Student: How does a binder hold a site that mixes exposed greasy side chains with an open strand edge and scattered charges? The target is a Drosophila MD-2-related lipid-recognition domain-containing protein.

Target sequence: MAATVKFTNAVCETKNKTWVTFDRCRLRAINRNKTVLNVDLNFLHPVHTADLNFRMQKKANGYKPWLGEYTVDFCALMRKSNHPVIKILIGVFKDFSTLNHTCPYVGKQILRDFYWDPTDLTVPLPSGEYAVLLTWIFDKKPQFVTKVYFTFHQDIFKD

Starting minibinder, 87 residues: DDDDDDDEEVLELKIFVEFFFQFLKKIYEEDGEDGGLSDEQVKLLEKIEEKLNQENNEEEYKELFKLIIEFMFNPDGDDDIIRIKLN

Here is the predicted structure of the unmutated complex.
Amino acid sequence: MAATVKFTNAVCETKNKTWVTFDRCRLRAINRNKTVLNVDLNFLHPVHTADLNFRMQKKANGYKPWLGEYTVDFCALMRKSNHPVIKILIGVFKDFSTLNHTCPYVGKQILRDFYWDPTDLTVPLPSGEYAVLLTWIFDKKPQFVTKVYFTFHQDIFKD
Amino acid sequence: DDDDDDDEEVLELKIFVEFFFQFLKKIYEEDGEDGGLSDEQVKLLEKIEEKLNQENNEEEYKELFKLIIEFMFNPDGDDDIIRIKLN
Repeated sequence: MAATVKFTNAVCETKNKTWVTFDRCRLRAINRNKTVLNVDLNFLHPVHTADLNFRMQKKANGYKPWLGEYTVDFCALMRKSNHPVIKILIGVFKDFSTLNHTCPYVGKQILRDFYWDPTDLTVPLPSGEYAVLLTWIFDKKPQFVTKVYFTFHQDIFKD
Repeated sequence: DDDDDDDEEVLELKIFVEFFFQFLKKIYEEDGEDGGLSDEQVKLLEKIEEKLNQENNEEEYKELFKLIIEFMFNPDGDDDIIRIKLN
């Protein structure tokens, strides 16, 4: 396999228990090449708008910011599901989660057995250890955070 | 003294940015006869491509990446779907 991605840790934290609670946030190894992520959370109020802040970190001497900081209007993104780039992005998680329709969202939300298969898109990431920090912002406040750690290995420098 | 470290980081960034630009071009070329791009959008892609063919420093590659990502999410420029802060 020319590229491999393996989740190594996942941390979920609510910053506001009156809006968001977690029931599950864990990794499960399926086999030596496949680790899946399961997240169960509850929205205690309807979420009509949400910003998703995305930060990527690469491990060097500690985890350091890599490629900047991105804030996405999640509800606008889901309304543009026919846009070619946005359709690809939604397709990354849509079949694994209840986050598969336009806003609003309320109640239990599930990400089930999520994994990313790099064979569909070979991105030229340097081999290394990475973290992705997702902060979800409702009502102009950070409400919860998920941080997912993974290793990426690409054999682009070997025959 | 410190130039050697910068060269490796710039090369990694260059490869990454060029990949995303080619990916962007492929998506819009495959999404129809002309991808539905306006003359202004085509000019922007040509401008990005021209800049990529020049010698760039780290900051310039980061700015080019920002432009590519903004175009990928909002080619029409009329929605504020994504906001990017570099560094």

Tutor: It needs nonpolar side chains shaped to cover the greasy surface, and partners for the backbone groups it buries. Here the binder's first and third helices supply most of the packing, while a short strand pairs with the target's Glu69 to Asp73. All structures and outcomes here are computed, with no affinity measured. Each trial is compared with the parent, the best design so far.

Student: What verdict does M72L get for binding?

Tutor: Neutral; predicted binding is flat. In the binder's third helix, methionine and leucine both rest on the target's Val85, so either seems adequate for that contact. The parent stays.

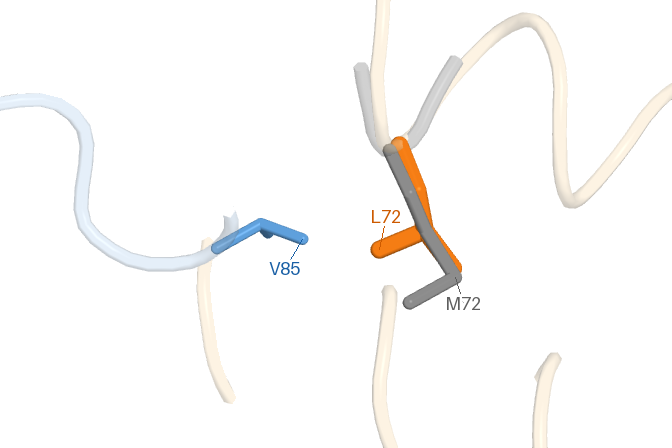
M72L beside the target's Val85, with the old side chain gray, the new one orange and target residues blue. Each close-up shows one of several predicted models, with close polar atoms joined by dashes; some don't hold up in repeat predictions, and the text doesn't count them.

Student: Does I84V give better affinity than the parent has?

Tutor: No, poorer predicted affinity. This binder strand position still meets the target's Tyr70, but with one carbon fewer. Elsewhere, binder Asp79 loses its salt bridge to target Lys80. The cause is unclear, and we keep isoleucine.

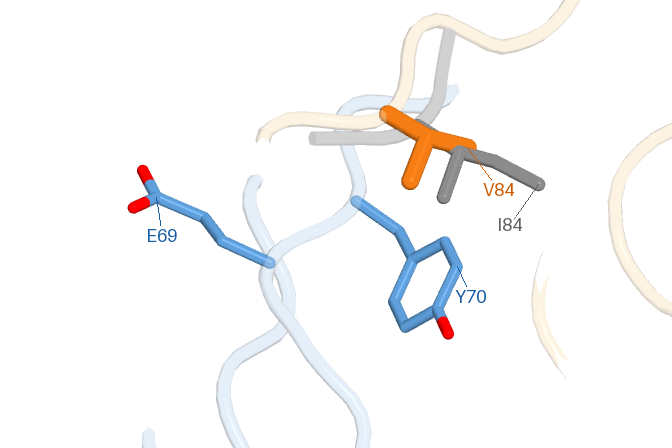
I84V with the target's Glu69 and Tyr70.

Student: Does the binder bind better with I15V?

Tutor: No, about the same in the model. Both side chains reach from the first helix to the target's Pro124, so the extra carbon appears to add little. The edit is not kept.

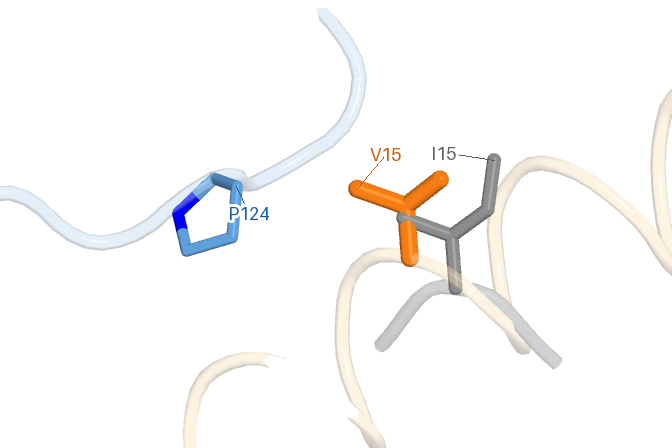
I15V with the target's Pro124.

Student: Is I84H an improvement?

Tutor: No; predicted binding is neither better nor worse. Histidine gives up the contact with target Tyr70, and a backbone hydrogen bond to target Glu69 goes too. New first-helix contacts with the target's Leu67, His83 and Val85 may compensate. Ile84 stays, but since valine keeps the tyrosine contact and fares worse, that contact alone cannot explain this position.

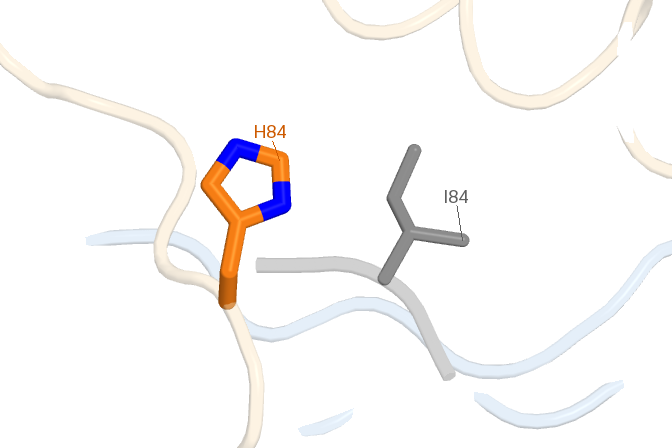
I84H, with the old binder laid onto the new pose.

Student: Does D34F make this a weaker binder?

Tutor: No, a stronger one by prediction, and it becomes the parent. Neither side chain at this loop position touches the target steadily, so the effect is probably indirect. Binder Tyr28 and Pro75 gain packing on the target's Pro84 and Ile86 respectively, and Asp76 replaces Asp79 as the partner of target Lys80.

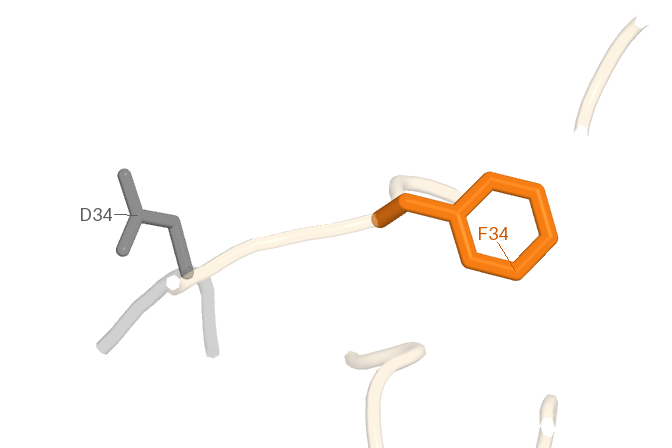
D34F, with the old binder laid onto the new pose.

Student: How would you judge F23Q?

Tutor: Unfavourable; predicted binding goes down. From the first helix, phenylalanine covers the target's Ile88, whereas glutamine only grazes target Leu121. A polar amide is probably a poor cover for this greasy patch, so Phe23 stays.

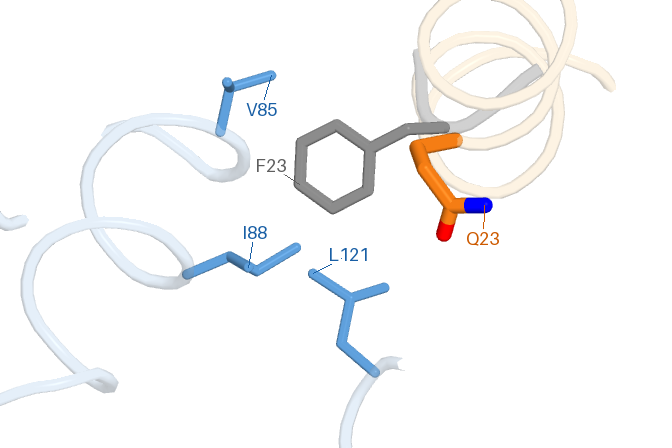
F23Q with the target's Val85, Ile88 and Leu121.

Student: Does L86N beat the parent's affinity?

Tutor: No, its predicted affinity is far poorer. Near the binder's end, leucine just brushes the target's Leu67, Gly68 and Tyr70, and asparagine makes no lasting contact. Such light contacts hardly explain so large a drop; perhaps leucine helps seat the adjoining strand. We keep it.

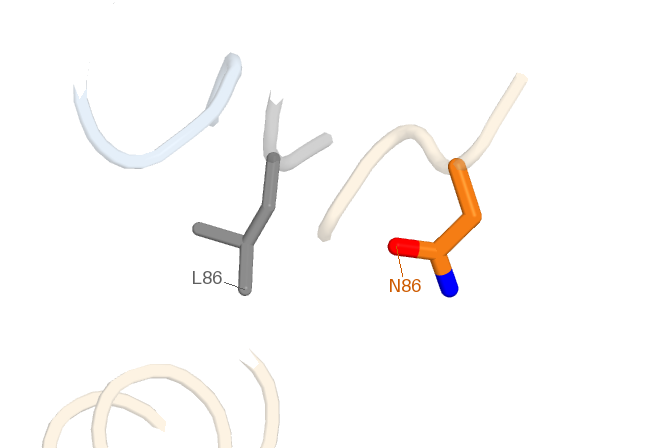
L86N, with the old binder laid onto the new pose.

Student: Is binding better with L24F?

Tutor: No, it is predicted to be worse. The ring turns a glancing first-helix contact with target Val85 into real packing, but binder Phe23, Tyr28 and Phe73 lose the target's Ile88, Pro84 and Val72 respectively. The added bulk may displace its neighbours, and the edit is dropped.

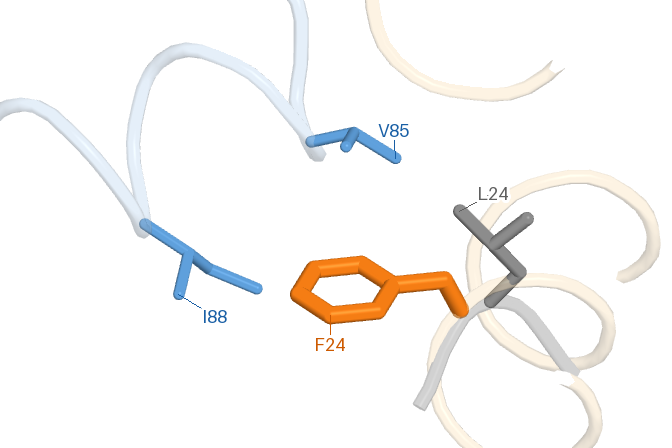
L24F with the target's Val85 and Ile88.

Student: Does the F19E variant represent an improvement?

Tutor: No, a predicted regression. The parent's first-helix ring lies on the target's Thr122 and Val123; glutamate reaches only target Pro124, and binder Ile15 and Phe23 lose packing too. A carboxylate likely suits this largely nonpolar loop badly. Phe19 remains.

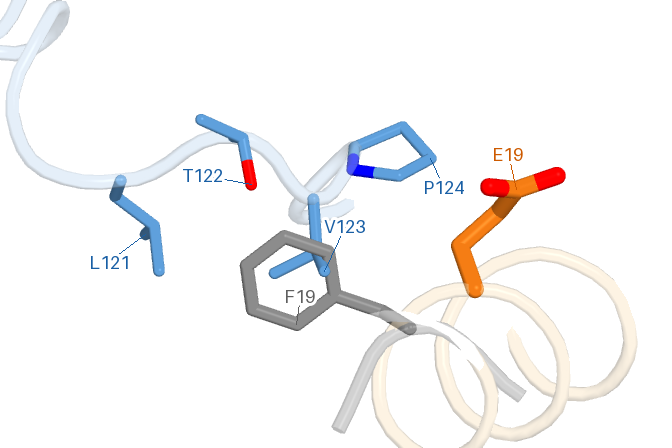
F19E with the target's Leu121, Thr122, Val123 and Pro124.

Student: Does F16I weaken binding?

Tutor: No, the model has it stronger, so it joins D34F in the parent. Phenylalanine at this first-helix position touches the target's Trp66, Leu67 and Leu125, while isoleucine keeps only Trp66. A smaller greasy side chain may fit more comfortably, though the contacts alone don't explain the gain.

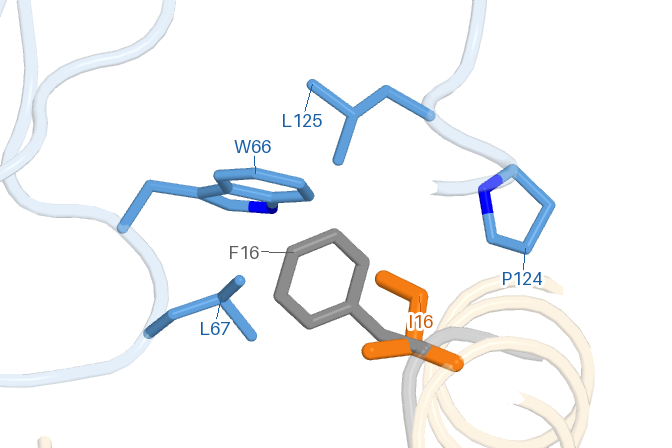
F16I with the target's Trp66, Leu67, Pro124 and Leu125.

Student: What is the verdict on M72L in this parent?

Tutor: Unfavourable; computed binding falls. Methionine now spans the target's Val85 and Leu89, but leucine reaches only Val85. Binder loop interactions with the target's Lys80 and His83 also disappear. Methionine's reach plausibly matters once Leu89 is within range, which would explain the earlier neutral result. Met72 stays.

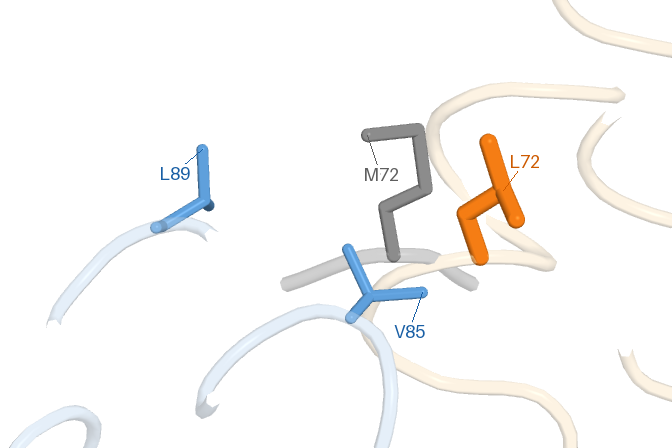
M72L with the target's Val85 and Leu89.

Student: Does E8K give better affinity than the parent has?

Tutor: No, about equal predicted affinity. Neither residue, early in the first helix, makes steady contact with the target, which may be why reversing the charge matters little. The parent is unchanged.

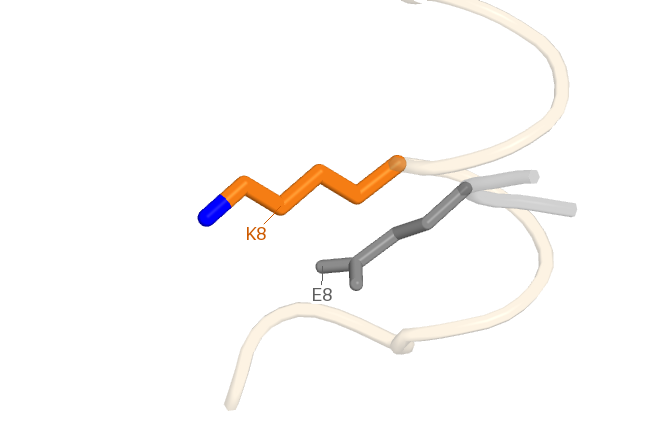
E8K on the binder, with no target residue near enough to be drawn.

Student: Does the binder do better with D31H?

Tutor: No, predicted binding is far worse. The loop aspartate has no stable target contact, whereas histidine settles on target Pro84. Meanwhile binder Tyr28 loses that proline, and binder Asp76 loses its hydrogen bond to target His83. The newcomer may disrupt a better arrangement, so Asp31 is retained.

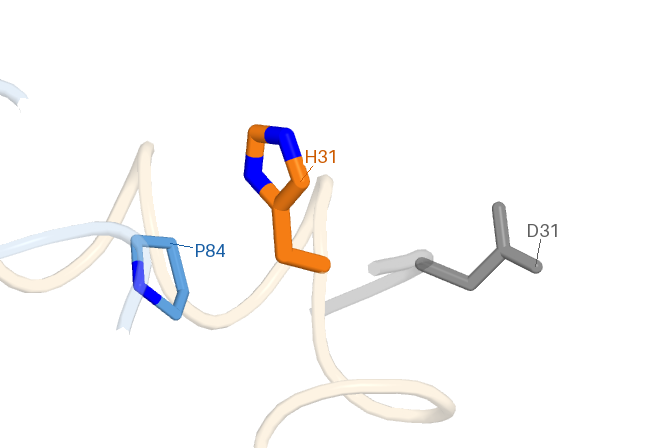
D31H with the target's Pro84, the old binder laid onto the new pose.

Student: Is I81F an improvement?

Tutor: No, a large predicted regression. Just before the binder's strand, both residues form a backbone hydrogen bond with target Asp73 and lean on its Ala76 and Lys80. The ring adds target Leu77, but binder Ile27, Met72 and Pro75 lose the target's Pro84, Leu89 and Ile86 respectively. It may wedge the surfaces apart, and Ile81 stays.

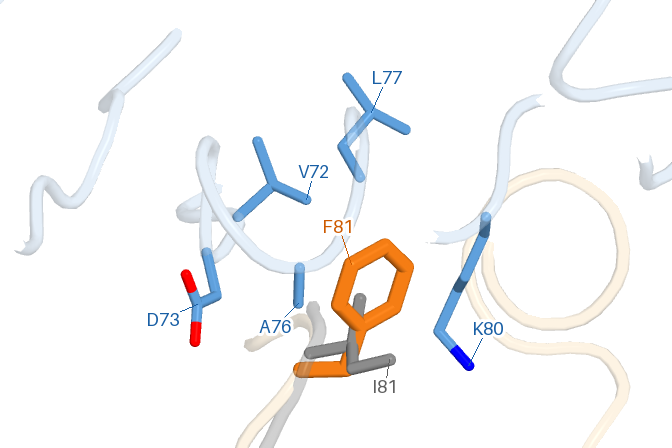
I81F with the target's Val72, Asp73, Ala76, Leu77 and Lys80.

Student: Does N87L make this a weaker binder?

Tutor: Yes, weaker by prediction. The binder's terminal asparagine hydrogen-bonds to the backbone of target Gly68. Leucine's side chain cannot do that, and merely skims the target's Pro65 and Gly68. Losing this anchor probably contributes, and the edit is dropped.

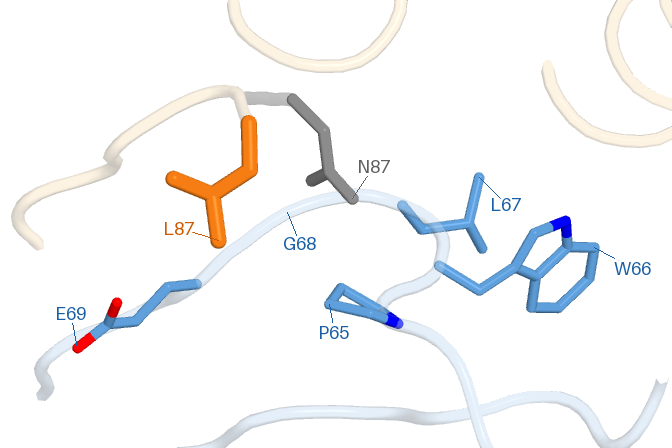
N87L with the target's Pro65, Trp66, Leu67, Gly68 and Glu69.

Student: Which design is best overall?

Tutor: The one carrying F16I/D34F. It is predicted to bind far better than the start, with a confidently modelled interface.

Final sequence: DDDDDDDEEVLELKIIVEFFFQFLKKIYEEDGEFGGLSDEQVKLLEKIEEKLNQENNEEEYKELFKLIIEFMFNPDGDDDIIRIKLN

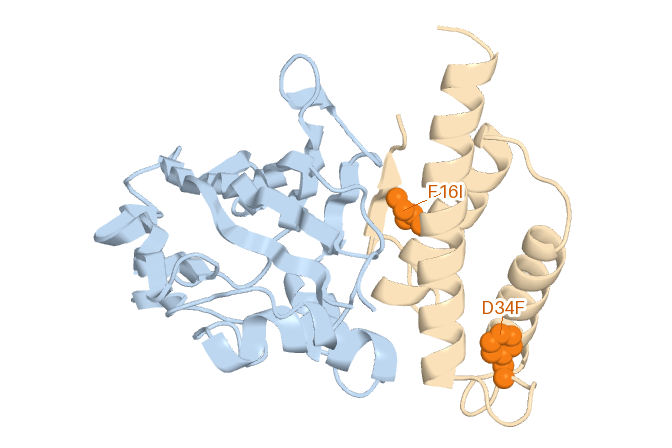
The final complex, with the target pale blue, the binder pale orange and the F16I/D34F side chains as orange spheres.

Student: So what does this target want?

Tutor: The predictions favor broad nonpolar cover. Binder Phe19 and Phe23 lie over the target's Leu121 to Pro124 and Ile88, Ile16 meets its Trp66, and flexible Met72 reaches its Val85 and Leu89. Binder Ile27, Tyr28, Phe65, Ile69 and Phe73 add packing, though no trial changes them. Phe34 seems to help indirectly.

Along the target's strand edge, they favor backbone pairing through binder positions 81, 83 and 85, with isoleucine at 81 and 84, leucine at 86 and a hydrogen-bonding asparagine at 87. In the model, binder Glu12 pairs with target Lys58, Asp76 and Asp78 with target Lys80, and Arg83 with target Asp51.

They argue against polar replacements at binder positions 19, 23 and 86, valine at 84, and rings at 24, 31 and 81, where a new contact comes at the expense of existing ones.